The target is the LPS-assembly lipoprotein LptE from Piscirickettsiaceae.

Target sequence: MSQYLIMTQTSQAWLVRLRFVAILGMVATLTACGFHLKGVGKNAVATFESIQLVNTDGVRADILRSLEQQLKASDVKVVNNMADAQIVLSFQPTGYTVSRTSISGQGDATSELIKMAQSIRVEDVATEKELLKTVVQVYRDRRIDNAAALASNRELRSIQQQMANDIAMQIIDRINRSQLN

Starting minibinder: DKEFDSPDEAMDFLFNFIQENKDDPDFRARILPLRMPDDPEDFEVEVELYFRGRVYYYRSYYDDGKYYFRRYYR

Predicted complex (target, then binder):
């Protein structure tokens, strides 16, 4: 009598618990996937959770700093090895070019067009597929006040920081687009 | 009007044109506002060129997958 009750209760309760755990696991998986796709906060939808940055030696420091700050703001972890990364982002050296757009009567530049170009390659670690290979380019026009060199240099550094922020933002946006179907 | 396949191609053309004329004392260029868009269809550039004593104004356009600059008058 007691052995039948013990065996029946134990066996049935264990099977029911296993089924509930499996169902809850499936629901949690579907919910996590859906919430992940919708994104969080002020930034664009982040379609990846971890990234490795490689070949950064020739990249401008302001670009790398801005990119890391924006990745952190988007809840993306920058990792030190490929095993922890969903995405590998590879760089070529940053292109920085300036062309004068006006000169004074004495031949000094009084305005210039600034070009900043960042070549990147993006690879999905799990599939080993190249998701994106492109060049991100930004341009700024500025006036040069040769009589106020200190103020002009501070303006230039501010413009360079703005350009770096724009490049970093566009890098993230292009990675996100490369994962859309 | 010259046509381009991307905003980057259009800006490279403009940059190269400026580089070709940068040493001409009668040449000036102003590019306003300079925005490279997140969406290529939102390419918005206005160009003011001073060349041989005349002023030329251009605005960027996107139409049916092509990008170009079109002259306008003020």

All structures here are computed, and every effect on binding is a prediction drawn from them, not a measurement.

## Mutant 1: Ala29 and Leu34

The binder mutations are Ala29 to Ile and Leu34 to Ala. Ala29 rests against target Thr101, their backbones hydrogen-bonded, while Leu34 lies on target Tyr139 and Arg140. The mutant is predicted to engage the target less tightly than the starting design, which remains the incumbent. No reliable bound arrangement emerges. A branched side chain may crowd the backbone pairing, or trimming the leucine may remove useful nonpolar contact.

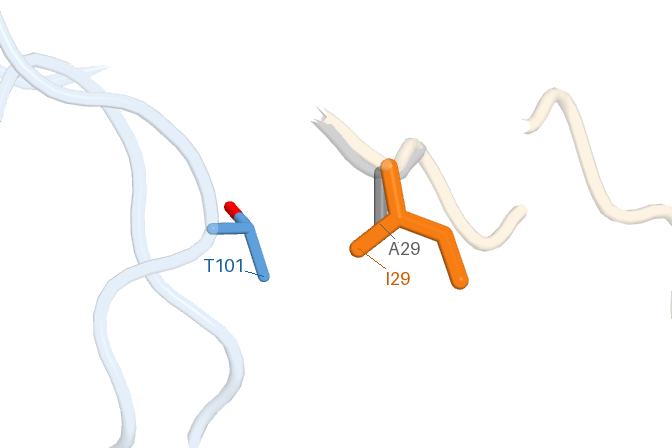
Ala29 to Ile beside target Thr101, overlaid on the incumbent's pose, with the old side chain gray, the new one orange and the target blue. These views use one predicted model apiece and draw its polar contacts as dashes; the description keeps to bonds found in a majority of the models.

## Mutant 2: Phe27

Binder Phe27, which only grazes target Thr101 and Ser102, changes to Tyr. The change is predicted to hurt binding. The mutant cannot be placed on the target with confidence, and the original contacts do not explain why one hydroxyl should matter.

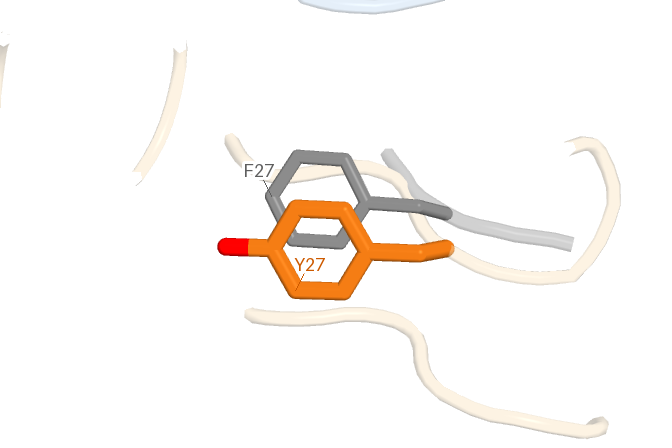
Phe27 to Tyr, overlaid on the incumbent's pose, with no target residue near enough to draw.

## Mutant 3: Asp12

Asp12 to Lys replaces a binder residue that forms a salt bridge with target Lys115 and a hydrogen bond with target Tyr139. The computed result is a loss of binding relative to the incumbent, with no dependable bound geometry. Reversing the charge probably turns attraction to Lys115 into repulsion.

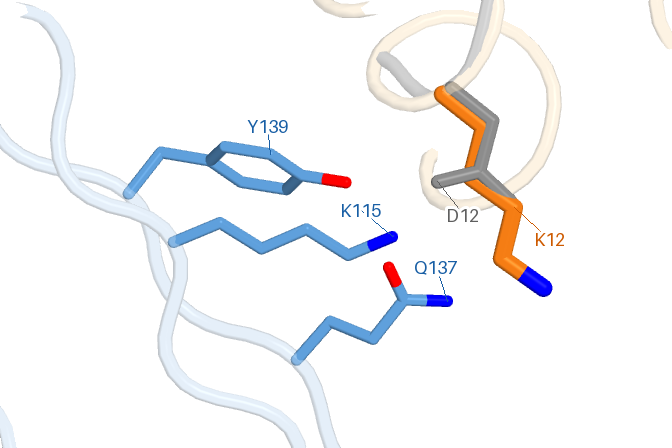
Asp12 to Lys, overlaid on the incumbent's pose, with target Lys115, Gln137 and Tyr139.

## Mutant 4: Asp8 and Asp38

This mutant combines Asp8 to Asn with Asp38 to Trp. Asp8, on the binder's helix, touches target Gln137. Asp38, in a loop, hydrogen-bonds through its backbone to target Arg177 but sits near the like charge of target Asp173. The pair is predicted to bind far more tightly, and the mutant becomes the incumbent.

Asn8 hydrogen-bonds to Gln137 and the backbone of target Val135, while Trp38 rests on target Met169. An amide can donate hydrogen bonds that a carboxylate cannot, and a neutral residue 38 should relieve repulsion. Either mutation, or both, could supply the gain.

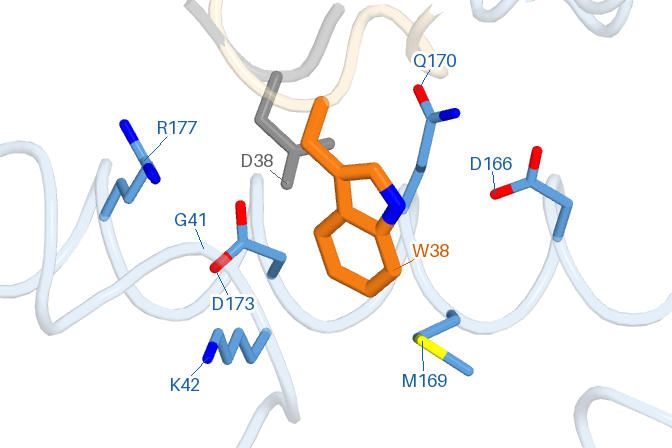
Asp38 to Trp, with target residues including Met169, Gln170, Asp173 and Arg177.

## Mutant 5: Lys22 and Ala29

Lys22 to Tyr accompanies Ala29 to Tyr. Binder Lys22 lies against target Arg100 despite their like charges and makes a backbone hydrogen bond to it; Ala29 pairs with target Thr101. According to the prediction, the mutations make the binder far worse at holding the target. No convincing complex forms in the model. A ring at position 29 may keep the backbones apart, consistent with the earlier isoleucine, though neither substitution is tested alone.

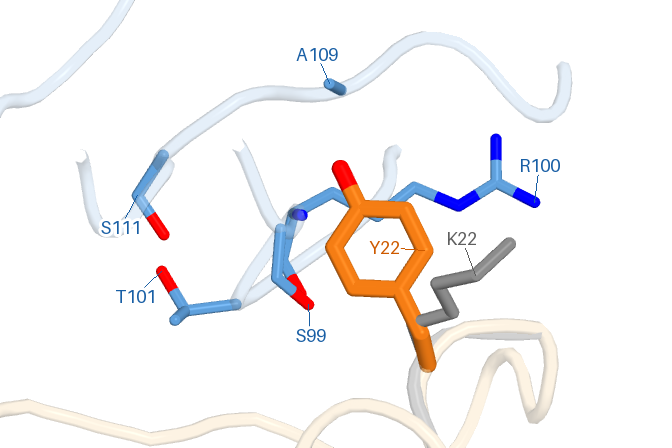
Lys22 to Tyr, overlaid on the incumbent's pose, with target residues including Ser99, Arg100 and Thr101.

## Mutant 6: Lys22

Lys22 to Gln alters only the binder lysine beside target Arg100. Were the binder to take on this mutation, the expected result would be improved binding, and it is carried forward. Gln22 still lies along Arg100 and hydrogen-bonds to that residue's backbone. Elsewhere, binder Leu34 regains contact with target Tyr139, and binder Asn8 loses its hydrogen bond to target Gln137. Glutamine plausibly helps by offering a long polar side chain without the repelling charge.

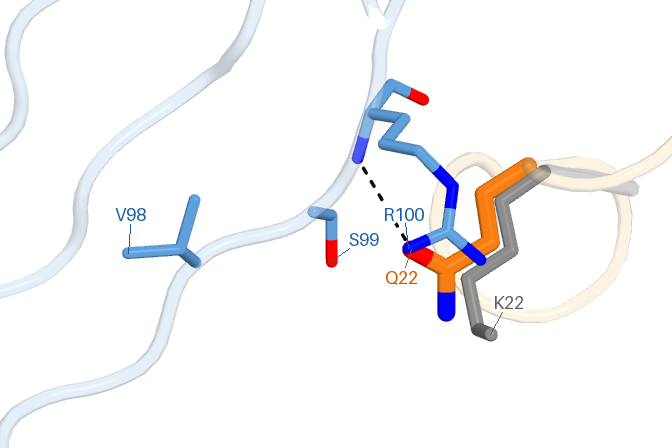
Lys22 to Gln, with target Val98, Ser99 and Arg100.

## Mutant 7: Asp23 and Asp24

Asp23 to Gln and Asp24 to Tyr alter neighbors in a binder loop. Asp23 forms a salt bridge with target Arg100, whereas Asp24 just brushes target Ile103. The mutant is predicted to engage the target far less tightly than the incumbent does.

Gln23 scarcely reaches Arg100, Tyr24 finds no lasting partner, and binder Pro25 leaves Ile103. A new hydrogen bond from binder Gln19 to target Ser99 does not compensate. The broken salt bridge is a likely contributor.

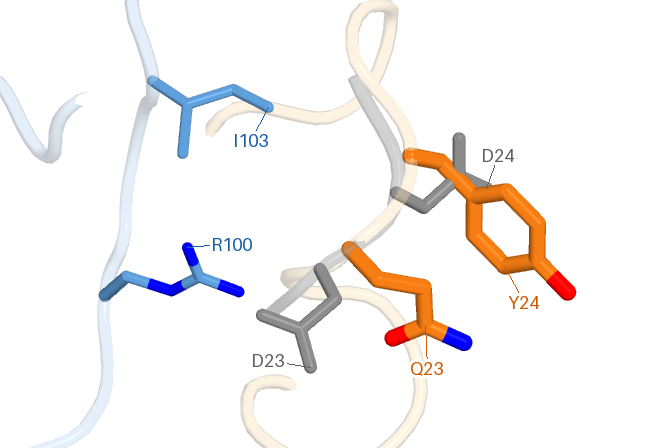
Asp23 to Gln and Asp24 to Tyr, with target Arg100 and Ile103.

## Mutant 8: Leu34

Leu34 to Phe enlarges the binder side chain that rests on target Tyr139 and Arg140. The change is predicted to be roughly neutral for binding, so the incumbent stays. Phe34 keeps the contact with Tyr139 but not Arg140. The site apparently accepts another nonpolar group without rewarding its extra size.

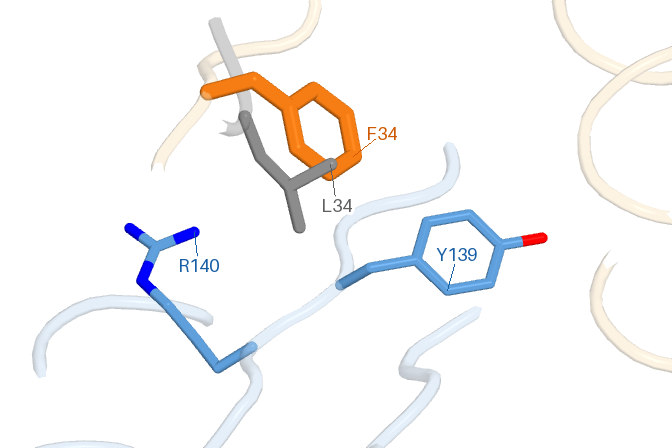
Leu34 to Phe, with target Tyr139 and Arg140.

## Mutant 9: Ile18

Ile18 to Leu moves the branch point of a binder helix residue that touches target Thr101. The computed result is near parity with the incumbent, which is retained. Leu18 contacts target Leu113 instead, and the backbones of binder residues 18 and 19 hydrogen-bond to target Ser99. This looks like an even exchange of contacts.

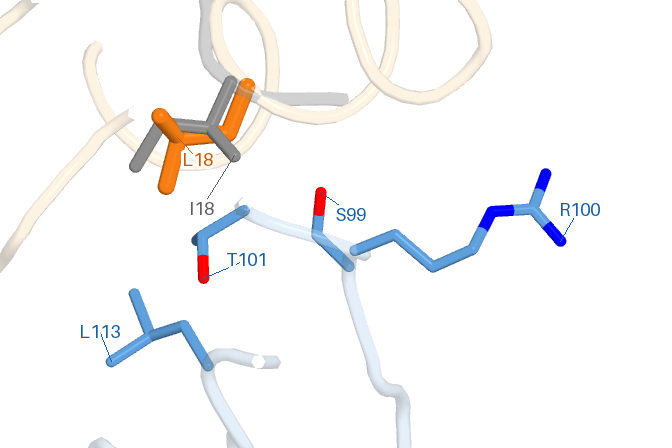
Ile18 to Leu, with target Ser99, Arg100, Thr101 and Leu113.

## Mutant 10: Phe15 and Pro37

Phe15 to Tyr comes with Pro37 to Trp. Binder Phe15 nestles among target Thr97, Ser99, Leu113, Lys115 and Tyr139, while Pro37 has no persistent target contact. This pair is predicted to bind far more loosely.

Tyr15 hydrogen-bonds to Thr97, Ser99 and the backbone of target Val98, and Trp37 skims target Gln170. However, the binder shifts, and its Leu34 parts from Tyr139. Accommodating the hydroxyl may displace the helix, although the tryptophan could also be responsible. Added hydrogen bonds do not guarantee a better fit.

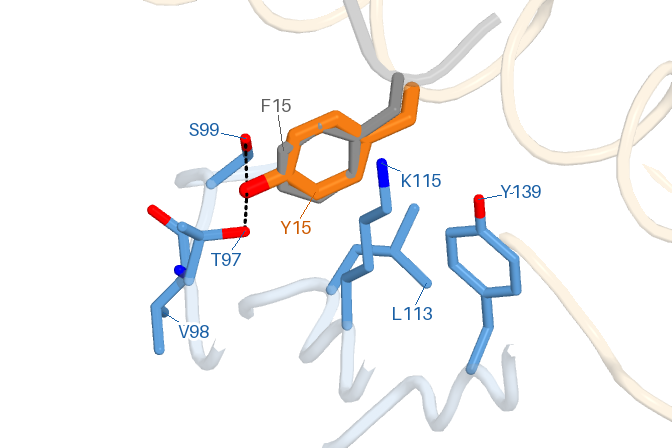
Phe15 to Tyr, with target Thr97, Val98, Ser99, Leu113, Lys115 and Tyr139.

## Mutant 11: Asn8 and Pro37

The mutations are Asn8 to Asp and Pro37 to Phe. Binder Asn8 touches target Gln137 and hydrogen-bonds to the backbone of target Val135; Pro37 lacks a regular partner. According to the prediction, the binder becomes worse at holding the target. Asp8 still touches Gln137 but loses the hydrogen bond, and Phe37 establishes no contact. The missing amide donor is a reasonable explanation, though replacing proline may also loosen the loop.

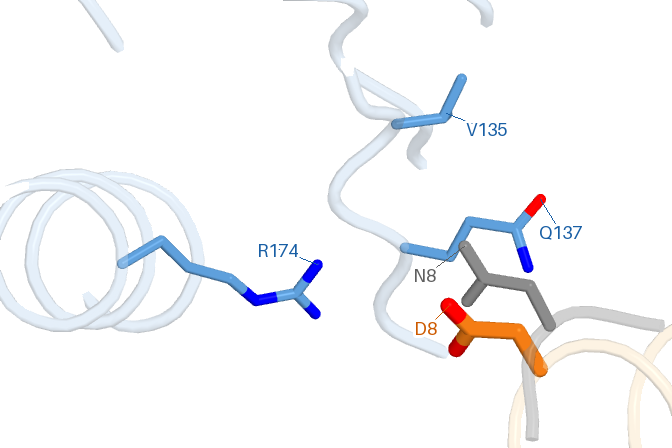
Asn8 to Asp, with target Val135, Gln137 and Arg174.

## Mutant 12: Asp24

Asp24 to Tyr now appears alone, at the binder position that brushes target Ile103. Were the binder to adopt it, a loss of binding would be expected. Tyr24 makes only glancing contact with Ile103, and binder Pro25 again loses its hold there, suggesting a disturbed loop. The predicted loss is smaller than when Asp23 also changes, which supports a separate role for that residue's salt bridge.

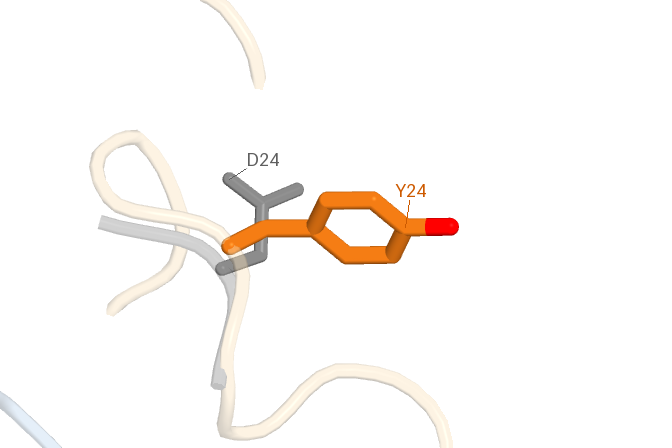
Asp24 to Tyr, with no target residue near enough to draw.

## Mutant 13: Pro33 and Trp38

Pro33 to Arg is paired with Trp38 to Tyr. Binder Pro33 makes no sustained target contact, and in the incumbent Trp38 lies against target Gln170. The binder bearing both mutations is predicted to engage the target more tightly, and it becomes the incumbent.

Tyr38 lies against target Arg174 and Arg177, and binder Ile31 gains contact with target Asp141. Aromatic rings associate well with arginine, which may explain the gain. Arg33 finds no stable partner, but an indirect effect on the binder's strand remains possible.

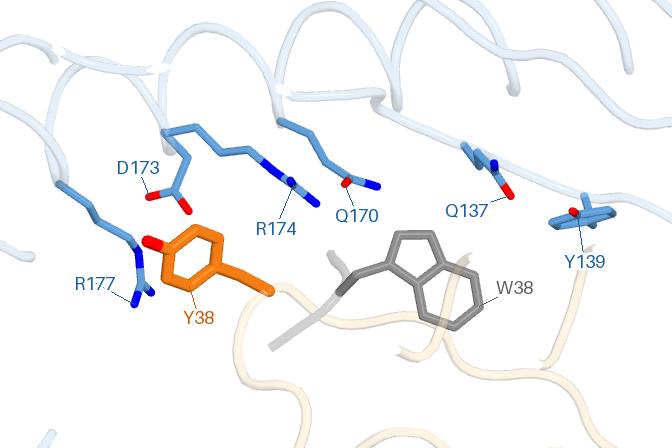
Trp38 to Tyr, with target residues including Gln170, Asp173, Arg174 and Arg177.

## Mutant 14: Phe15 and Ala29

This mutant joins Phe15 to Leu with Ala29 to Tyr. Binder Phe15 covers target Thr97, Val98, Ser99, Leu113, Lys115 and Tyr139, and Ala29 pairs with target Thr101. The double change is predicted to hurt binding severely, leaving the binder's placement uncertain. Leucine may underfill the broad site while tyrosine crowds the backbone pairing, but the effects cannot be separated.

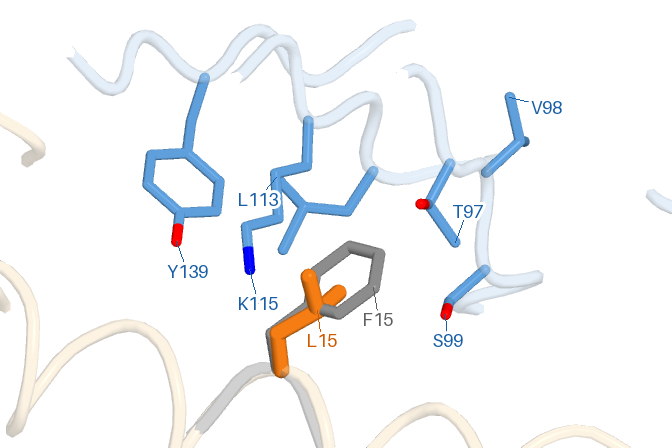
Phe15 to Leu, overlaid on the incumbent's pose, with target residues including Ser99, Leu113, Lys115 and Tyr139.

## Mutant 15: Ile18 and Met36

Ile18 to Val and Met36 to Arg replace binder residues that touch target Thr101 and Tyr139, respectively. The modeled result is a loss of binding relative to the incumbent. Val18 still reaches Thr101, but Arg36 has no consistent contact, and binder Ile31 leaves target Leu113. Reduced nonpolar contact probably outweighs two additions: a hydrogen bond from binder Asp12 to Tyr139, and contact between binder Gln22 and target Ser99.

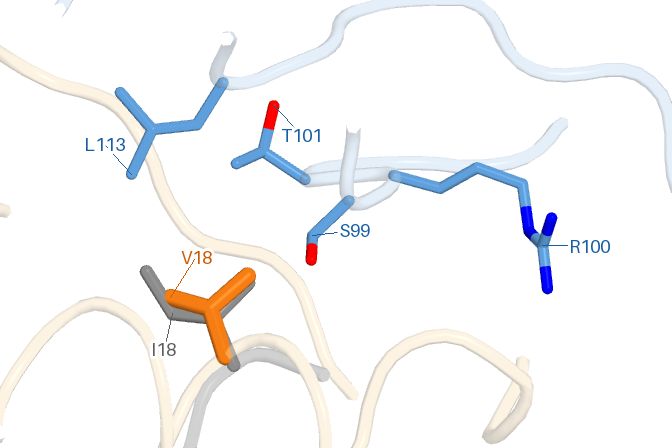
Ile18 to Val, with target Ser99, Arg100, Thr101 and Leu113.

## Mutant 16: Asn8 and Asp23

Asn8 to Asp is combined with Asp23 to Gly. Binder Asn8 hydrogen-bonds to the backbone of target Val135, and Asp23 pairs with target Arg100. This mutant is predicted to bind more loosely. Both interactions disappear, binder Asp12 switches its hydrogen bond from target Gln137 to Tyr139, and binder Ile31 loses target Leu113. The outcome fits earlier signs that the amide and the salt bridge matter, without isolating either.

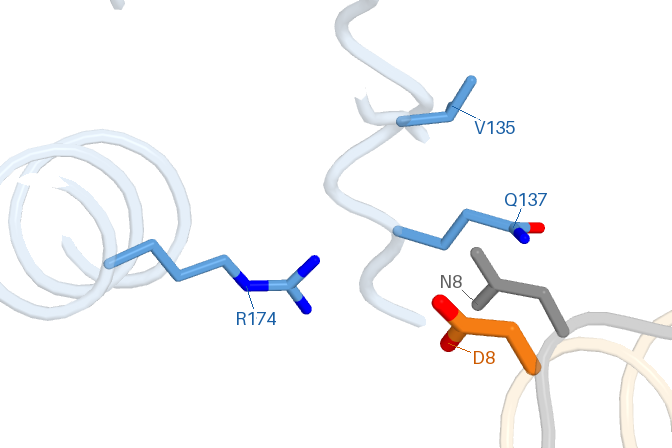
Asn8 to Asp, with target Val135, Gln137 and Arg174.

## Mutant 17: Gln19 and Leu34

Gln19 to Ser accompanies Leu34 to Trp. Binder Gln19 lightly touches target Thr97 and Ser99, and Leu34 rests on target Tyr139. According to the prediction, the mutations make the binder worse at holding the target.

Ser19 hydrogen-bonds to Ser99, which binder Gln22 now also touches, and Trp34 spans target Val138 and Tyr139. Yet binder Ile18, Met36 and Tyr38 lose contact with target Thr101, Tyr139 and Arg174, respectively. The local gains seem to come at the expense of the wider fit.

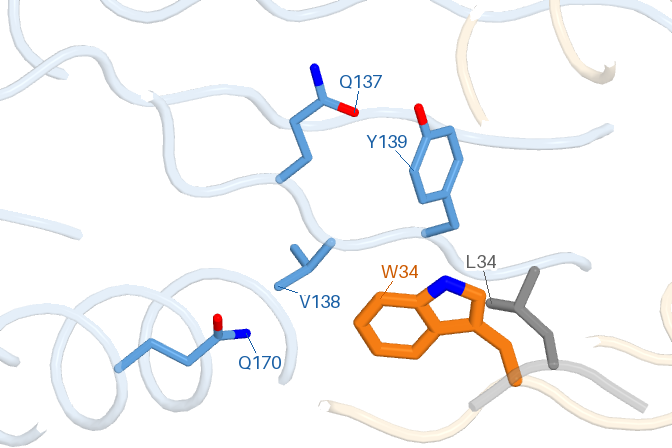
Leu34 to Trp, with target Gln137, Val138, Tyr139 and Gln170.

## What the target asks of a binder

The best design is mutant 13, which is predicted to bind far better than the start and has a confidently modeled interface. It carries Asp8 to Asn, Lys22 to Gln, Pro33 to Arg and Asp38 to Tyr.

Final sequence: DKEFDSPNEAMDFLFNFIQENQDDPDFRARILRLRMPYDPEDFEVEVELYFRGRVYYYRSYYDDGKYYFRRYYR

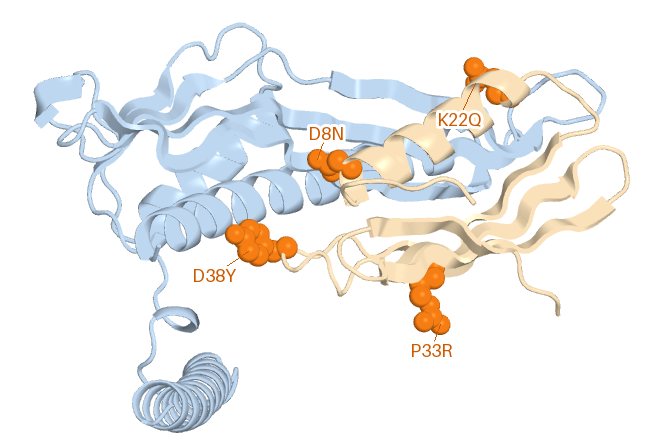
The final complex, with the target pale blue, the binder pale orange and side chains that differ from the start as orange spheres.

The predictions favor a nonpolar center built around binder Phe15. Around it, binder Met11, Leu34 and Met36 cover target Tyr139, while binder Ile18 and Ile31 meet target Thr101 and Leu113. Leucine serves about equally at position 18, as does phenylalanine at 34. Position 29 appears to need a small side chain where its backbone pairs with Thr101.

At the margins, the predictions favor acids at binder positions 12 and 23, facing target Lys115 and Arg100. They also favor neutral amides at 8 and 22 that bond to the target's backbone, and an uncharged aromatic at 38 beside target Arg174 and Arg177. They disfavor like charges near target Lys115, Arg100 and probably Asp173, tyrosine at binder positions 24 and 27, and added bulk that disturbs existing contacts. The preferences at positions 8, 15, 23, 29, 36 and 38 rest on paired mutations and are correspondingly less certain.